# Tuning an antibody against a Fulvivirga acyl carrier protein

The target is an acyl carrier protein from Fulvivirga: MANNVDKDKIQNFIINELSALLKIDSDKIDPSIEFLNLGIDSLTGLNLMTKLENLLKMELDPIMFWNYPTIEKLSEHLSTKTSAL

The starting antibody Fv, with heavy (HC) and light (LC) chains each numbered sequentially: VH: EVQLQESGPSLVKPSQTLSLTCSVTGDPIEGESWSWIRKFPGNKLEYMGYILPEGGTVYHPSLKSRISITRDTSKNQYYLQLNSVTTEDTATYYCASMDGNVWGAGTTVTVSS VL: DIVLTQSPATLSVTPGDSVSLSCRASQSVSYLLHWYQQKSHESPRLLIKYASTLMSGIPSRFSGSGSGTDFTLSINSVETEDFGMYFCQQGFEPPFTFGGGTKLEIK

In silico complex, binder last:
């Protein structure tokens, strides 16, 4: 079976990871705000992409953090990659 | 096998718009990210920007006010437009896949009166 | 912008010599450092991605090492086809940047 993970599951995973990293409540994390404006730097972005590789069981190009720079955009893009399998 | 080829003018006058085409064969362009990179006299390379599979663009901040990267999926081409050129835009221009695996041969553009 | 400083600017060697080319970043780029070769009248060719991953079709005499700010491209037993320019490029954060290059030339 391919790893079909929908956008909402991916988005919630990212929110939970960022909640832990930023030490703020998950309901305070706006998925439409750019990662940099949430205070998430390049090293944190790289770490997040590694965790997403483990969740989705696929290799991900770390540049996606910059190409899809909000939780919403990244989740949408990644959901399309899992659907292609 | 994916191949890229740049085309466009070799001479552009200052203040005009530089327009280049990258023709891609061997793969549809809409599934990939595609870049424009230029090499100045003196061997300095600059990553100008790229276009994403969904059509969004990312530009070098110093070029953002005058650069446009677009595509035509029906022709399997993507384009560079650089407005208001000066002699400092004289360079060899390359199209390339964003992952760096495939490059065009490059086209030299001189900006001169 | 992240500045990549390559040294030496020119490296003159005899075929069969082993060489190392340096790339230093102005801040950490983790492992997201790539190496390109550009021979005269050719387009750049990707040799090494992610500091140490040798690309398909690249001879095993090429290798890369390093992380953070200091990176090395090594060529074991240089061949005549290896002469040309070598550039490093960081893919860690935009704007992505290139080093100034090292020219590898025949002594």
């Amino acid at each position: 079976m391919a790893n079909n993970v929908d956008k909402d599951k991916i988005q919630n995973f990212i929110i939970n990871e960022l909640s832990a990293l930023l030490k703020i409540d998950s309901d305070k994390i706006d998925p439409s705000i750019e990662f940099l404006n949430l205070g998430i730097d390049s090293l944190t972005g790289l770490n997040l992409m590694t965790k997403l590789e483990n969740l989705l069981k696929m290799e991900l190009d770390p540049i996606m953090f910059w190409n899809y720079p909000t939780i919403e955009k990244l989740s949408e893009h990644l959901s399309t990659k899992t659907s292609a399998l | 096998e994916v191949q890229l080829q740049e085309s466009g003018p070799s001479l552009v006058k200052p203040s005009q718009t530089l327009s280049l085409t990258c023709s891609v064969t061997g793969d549809p362009i809409e599934g990939e990210s595609w870049s424009w990179i230029r090499k100045f006299p003196g061997n300095k390379l600059e990553y100008m920007g790229y276009i994403l599979p969904e059509g969004g663009t990312v530009y070098h901040p110093s070029l953002k006010s005058r650069i446009s990267i677009t595509r035509d999926t029906s022709k399997n081409q993507y384009y560079l437009q650089l407005n208001s050129v000066t002699t400092e835009d004289t360079a060899t221009y390359y199209c390339a896949s964003m992952d760096g695996n495939v490059w065009g041969a490059g086209t030299t553009v001189t900006v001169s009166s | 912008d992240i500045v990549l400083t390559q040294s030496p600017a020119t490296l003159s060697v005899t075929p069969g010599d082993s060489v190392s080319l340096s790339c230093r970043a102005s801040q950490s780029v983790s492992y997201l450092l790539h190496w390109y070769q550009q021979k005269s009248h050719e387009s750049p060719r990707l040799l090494i991605k992610y500091a140490s991953t040798l690309m398909s079709g690249i001879p095993s005499r090429f290798s890369g090492s390093g992380s953070g700010t200091d990176f090395t491209l090594s060529i074991n037993s240089v061949e005549t086809e290896d002469f040309g320019m070598y550039f490093c490029q960081q893919g860690f954060e935009p704007p992505f940047t290139f080093g100034g290059g090292t020219k590898l030339e025949i002594k």

All structures and binding changes here come from computational prediction, not from measurement.

## Candidate 1: HC L52F

Can you tell whether HC L52F damages the interface with the target?

Prediction: Yes, binding likely suffers badly. In the parent, the best design so far, HC Leu52 in CDR-H2 packs against the target's Asn67. With phenylalanine, no reliable complex emerges, perhaps because the broad, rigid ring cannot fit where leucine does. The parent stays.

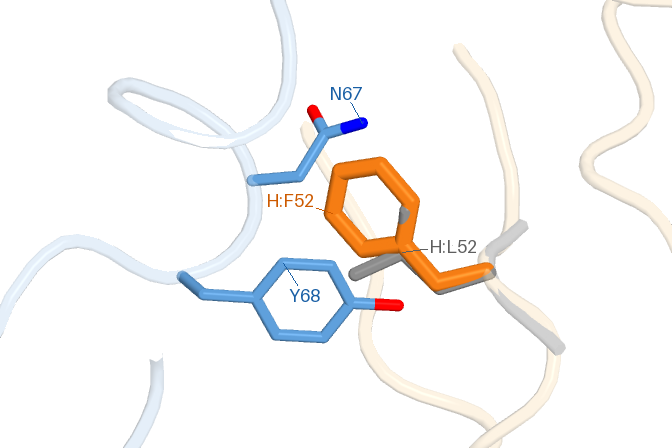
HC L52F laid onto the parent's pose near target Asn67 and Tyr68, with the old side chain gray, the new one orange and target residues blue. The close-ups each come from a single predicted structure, whose polar contacts are dashed; a bond that most other predictions lack is treated as absent in the text.

## Candidate 2: LC Y50F

Would one anticipate the LC Y50F variant to bind less well than the parent?

Prediction: Yes, much weaker binding is anticipated. LC Tyr50 in CDR-L2 rests on the target's Pro62, and the variant has no dependable pose. Phenylalanine keeps the ring and loses only the hydroxyl, which suggests that this group matters, though the packing contact alone does not explain why. The mutation is dropped.

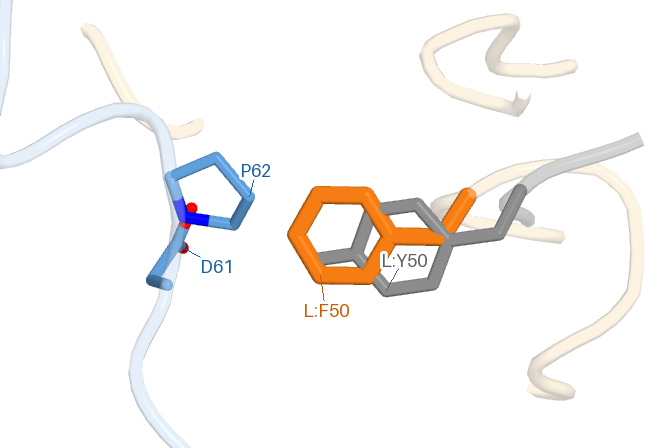
LC Y50F beside target Asp61 and Pro62.

## Candidate 3: LC L32I

What's LC L32I likely to do to binding?

Prediction: Likely very little. LC Leu32 in CDR-L1 lies against the target's Leu46 and Pro62, while isoleucine keeps only the Leu46 contact. Both side chains are hydrophobic and equal in size, and covering Leu46 appears to be enough. With nothing gained, leucine stays.

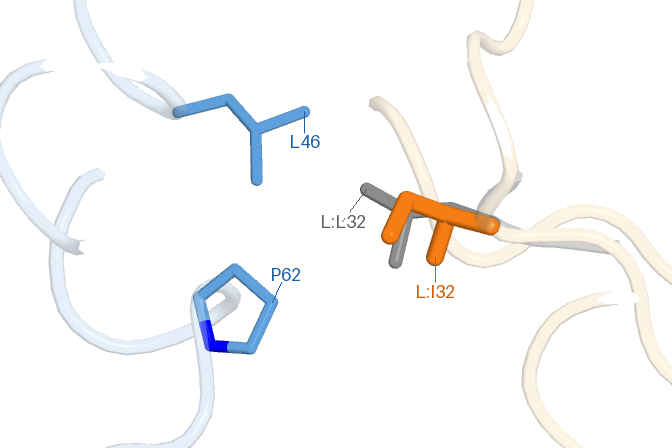
LC L32I with target Leu46 and Pro62.

## Candidate 4: LC F92M

Does LC F92M make this antibody a weaker binder?

Prediction: Not weaker, just about equivalent. LC Phe92 in CDR-L3 packs on the target's Ser42 and Leu43 and makes a backbone hydrogen bond to Trp66. Methionine keeps that packing and also reaches Leu46, while the backbone bond moves to Ser42. A flexible hydrophobic chain seems able to stand in for the ring on this helical surface. The parent is kept.

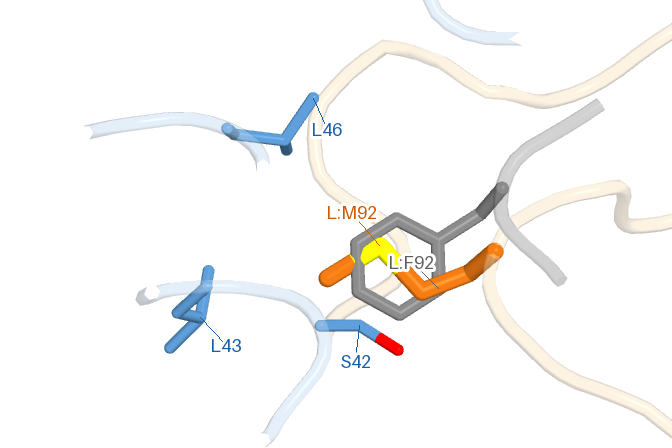
LC F92M among target Ser42, Leu43 and Leu46.

## Candidate 5: LC S30G

Would you say that LC S30G harms the interface?

Prediction: Yes, binding likely suffers severely. LC Ser30 in CDR-L1 only grazes the target's Leu43 and Leu46, yet the glycine variant cannot be placed on the target with any certainty. Such faint contacts do not explain the loss. One possibility is that glycine, lacking a side chain, loosens the loop. Serine remains.

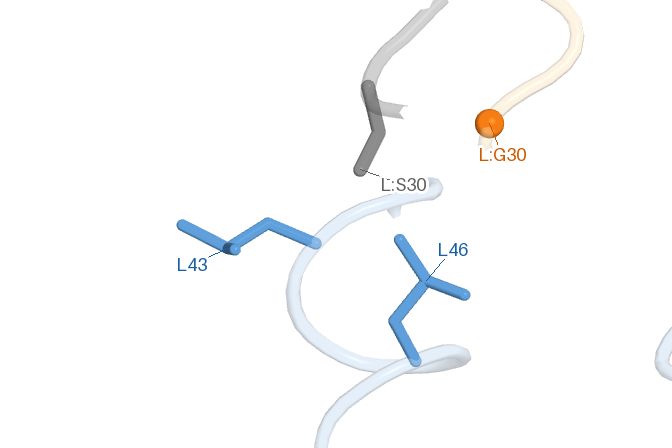
LC S30G near target Leu43 and Leu46.

## Candidate 6: LC E93R

Should one expect the LC E93R variant to bind less well than the parent?

Prediction: Yes, far weaker binding is expected. LC Glu93 in CDR-L3 hydrogen-bonds to the target's Ser42 and leans on Trp66. Arginine yields no trustworthy pose. It is longer, opposite in charge and a hydrogen-bond donor, so it probably cannot replace a carboxylate that accepts a bond from serine. Glutamate stays.

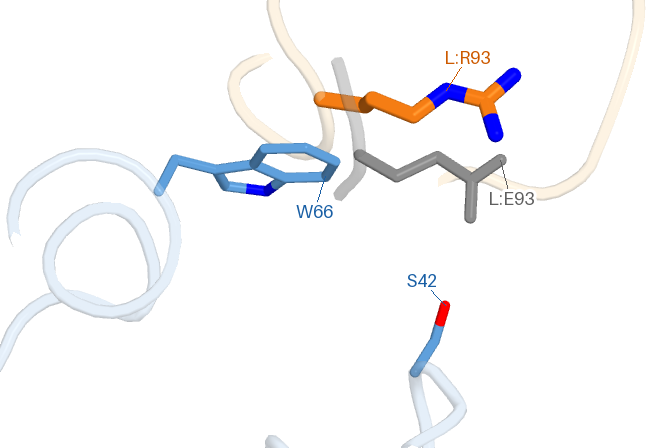
LC E93R with target Ser42 and Trp66.

## Candidate 7: HC Y50L and LC L32Y

What are HC Y50L and LC L32Y together likely to do to binding?

Prediction: Likely diminish it sharply. In the parent, HC Tyr50 in CDR-H2 both packs against and hydrogen-bonds to the target's Asn67, and LC Leu32 covers Leu46 and Pro62. The double mutant finds no convincing arrangement. Leucine cannot make tyrosine's side-chain hydrogen bond, and a ring at LC 32 may crowd a spot that suits leucine and isoleucine. Either or both could be responsible, and neither is kept.

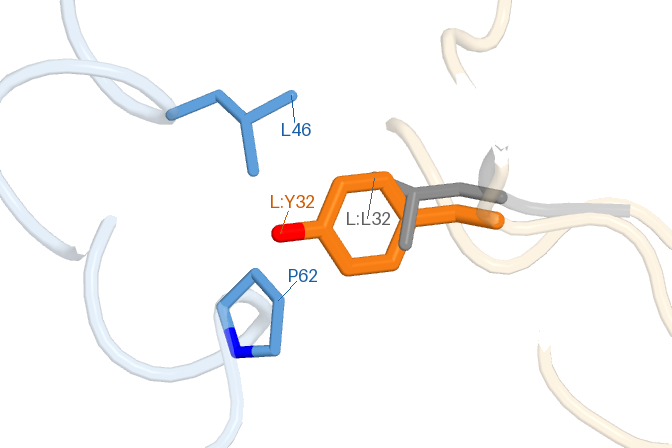
LC L32Y laid onto the parent's pose beside target Leu46 and Pro62.

## Candidate 8: LC F96Y

Might LC F96Y make this a weaker binder of the target?

Prediction: Yes, a much weaker one. LC Phe96 in CDR-L3 sits against the target's Ile63, and with tyrosine the modelled complex becomes unreliable. The added hydroxyl may be forced into a tight, oily space with no polar partner. The parent is unchanged.

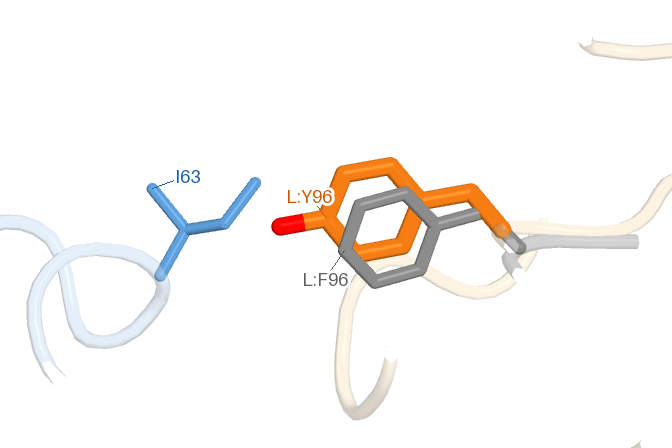
LC F96Y next to target Ile63.

## Candidate 9: LC Y50T

Can you tell whether LC Y50T damages the interface?

Prediction: Yes, binding likely suffers greatly. The parent's LC Tyr50 packs on the target's Pro62, whereas threonine gives no credible pose. It has a hydroxyl, but on a short side chain. Read alongside phenylalanine, this suggests that the position needs both the ring and the hydroxyl at its tip. Tyrosine stays.

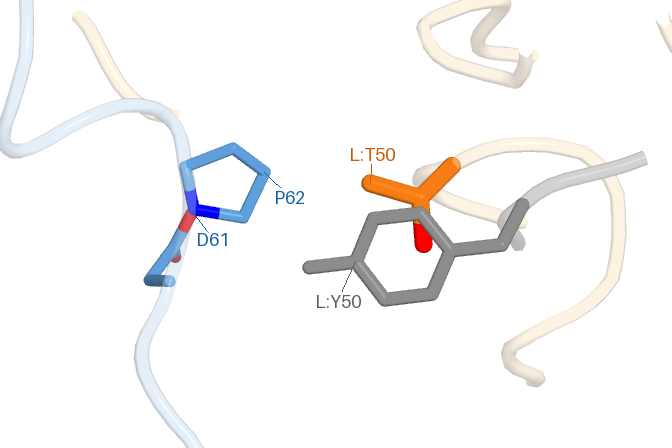
LC Y50T facing target Asp61 and Pro62.

## Candidate 10: HC E54D

Would one anticipate the HC E54D variant to bind less well than the parent?

Prediction: No; one would anticipate better binding. HC Glu54 in CDR-H2 hydrogen-bonds to the target's Tyr68 and His77 and packs on Tyr68. Aspartate trades these contacts for a salt bridge with the target's helical Lys73. The charge is the same, but the shorter side chain apparently positions it well for the lysine. This candidate becomes the parent.

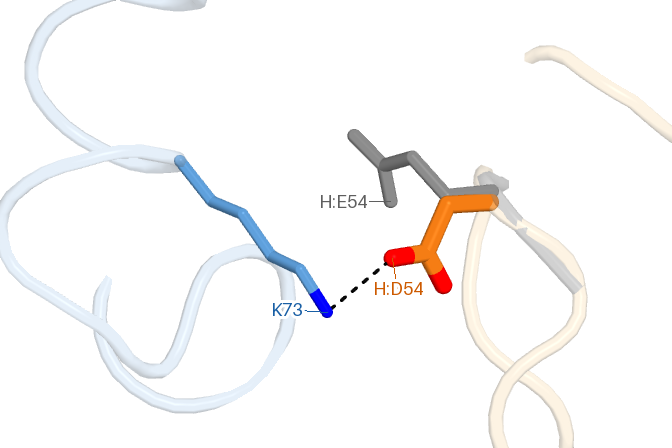
HC E54D near target Lys73, with the old binder laid onto the new pose.

## Candidate 11: LC Y50V

What's LC Y50V likely to do to binding?

Prediction: Likely diminish it drastically. In the current parent, LC Tyr50 packs on the target's Asp61 and Pro62 and hydrogen-bonds to Asp61. Valine leaves the binding pose unresolved. That bond offers a plausible account of all three substitutions here: phenylalanine lacks the hydroxyl, threonine lacks the reach, and valine lacks both. The mutation is set aside.

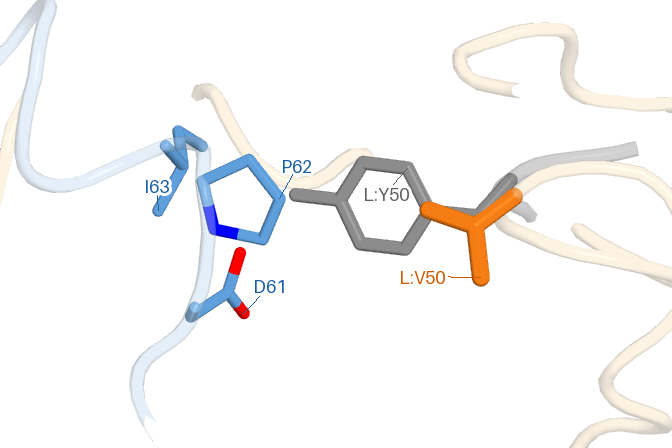
LC Y50V with target Asp61, Pro62 and Ile63.

## Candidate 12: LC G91L

Does LC G91L turn this antibody into a weaker binder?

Prediction: Not weaker; much stronger, in fact. LC Gly91 in CDR-L3 makes a backbone hydrogen bond to the target's Trp66. Leucine loses that bond and only brushes Ile63 and Trp66, so direct contacts do not account for the gain. It may fill a gap beside these hydrophobic residues or steady the loop. LC G91L joins HC E54D in the new parent.

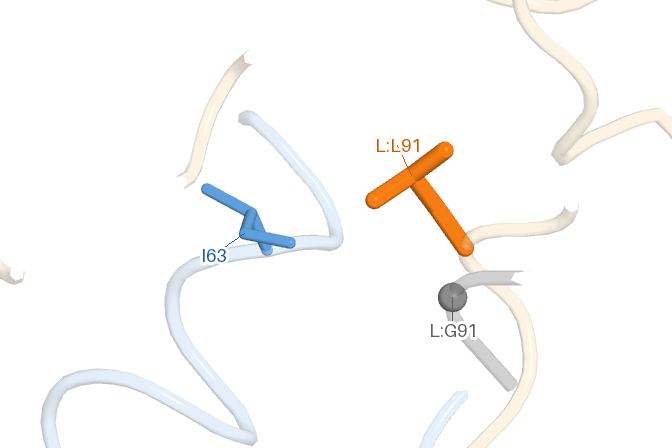
LC G91L beside target Ile63.

## Candidate 13: HC M98I and LC S30V

Would you say that HC M98I and LC S30V together harm the interface?

Prediction: No, they likely benefit binding. At HC 98 in CDR-H3, isoleucine packs on the target's Ile63 as methionine does. At LC 30, valine packs properly against the target's Leu46, which serine hardly touches. LC Phe96 also regains its contact with Ile63. Stiff, branched side chains plausibly suit these hydrophobic spots, but the credit cannot be divided between them. Both mutations are carried forward.

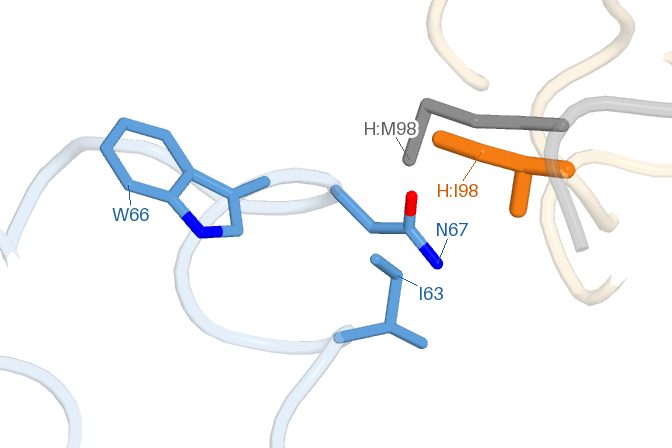
HC M98I near target Ile63, Trp66 and Asn67.

## Candidate 14: HC L52I and LC V30S

Should one expect a variant with HC L52I and LC V30S to bind less well than the parent?

Prediction: Yes, weaker binding is expected. Isoleucine at HC 52 keeps leucine's packing on the target's Asn67 and Pro69, while serine at LC 30 returns to skimming Leu46. In CDR-L3, LC Glu93 loses its hold on the target's Ser42 and Trp66, and the backbone bond of LC Phe92 shifts from Trp66 to Ser42. The result fits a useful role for valine, although the HC mutation could also contribute. The parent stands.

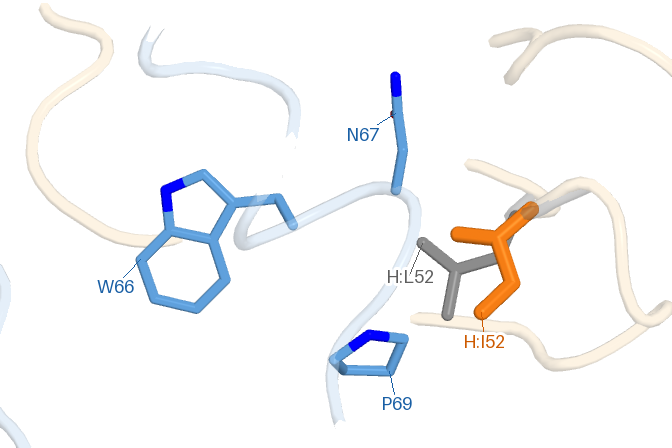
HC L52I with target Trp66, Asn67 and Pro69.

## Candidate 15: HC S33G

What's HC S33G likely to do to binding?

Prediction: Likely diminish it. HC Ser33 in CDR-H1 hydrogen-bonds to the target's Asn67, which glycine does through its backbone instead. New contacts appear: HC Pro53 packs on Asn67, and the backbones of HC Gly31 and LC Phe92 bond to the target's Tyr68 and Ser42, respectively. LC Glu93, however, comes off Trp66. The additions apparently fail to offset that loss, the missing hydroxyl or a looser loop. Serine is retained.

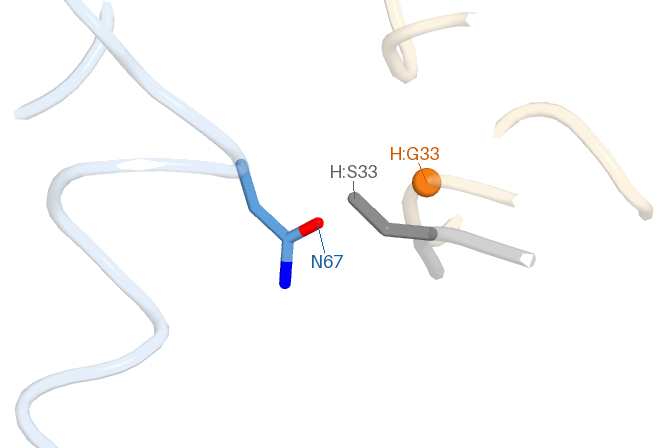
HC S33G beside target Asn67.

## The resulting design

The best design overall is candidate 13, carrying HC E54D, HC M98I, LC S30V and LC G91L. It is predicted to bind far better than the starting antibody, with a confidently modelled interface.

Its sequence is: VH: EVQLQESGPSLVKPSQTLSLTCSVTGDPIEGESWSWIRKFPGNKLEYMGYILPDGGTVYHPSLKSRISITRDTSKNQYYLQLNSVTTEDTATYYCASIDGNVWGAGTTVTVSS VL: DIVLTQSPATLSVTPGDSVSLSCRASQSVVYLLHWYQQKSHESPRLLIKYASTLMSGIPSRFSGSGSGTDFTLSINSVETEDFGMYFCQQLFEPPFTFGGGTKLEIK

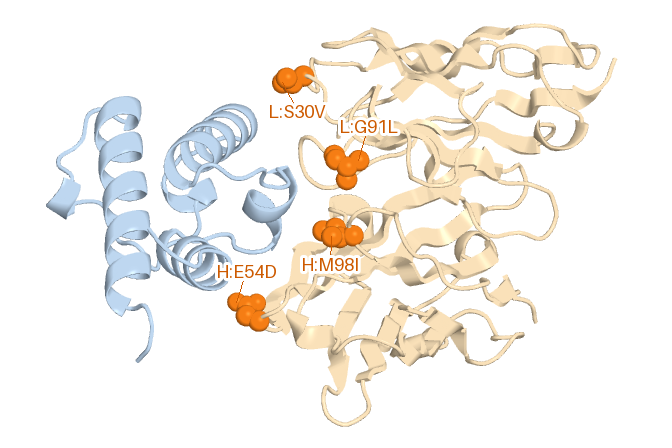
The whole final complex, with the target pale blue, the binder pale orange and side chains that differ from the start as orange spheres.

## What this target wants from a binder

The predictions favor hydrophobic cover for the target's helical Leu43, Leu46, Pro62, Ile63 and Trp66. Around Leu43 and Leu46, that means valine at LC 30, tyrosine at LC 31, leucine or isoleucine at LC 32, and phenylalanine or methionine at LC 92. Around Ile63 and Trp66, it means isoleucine at HC 98, proline at LC 94 and phenylalanine at LC 96. Leucine is strongly preferred to glycine at LC 91, despite touching the target only lightly.

They also favor well-placed polar partners: LC Tyr50 for the target's Asp61, LC Glu93 for Ser42, HC Ser33 for Asn67, and HC Asp54 for Lys73. HC Leu52 and Pro53 complete the interface against the target's Asn67, Tyr68 and Pro69.

The predictions argue against glycine at LC 30 or HC 33, phenylalanine at HC 52, arginine at LC 93, and any of the tested replacements for LC Tyr50. Even a single hydroxyl deserves care, since removing it at LC 50 or adding it at LC 96 brings a large predicted loss of binding.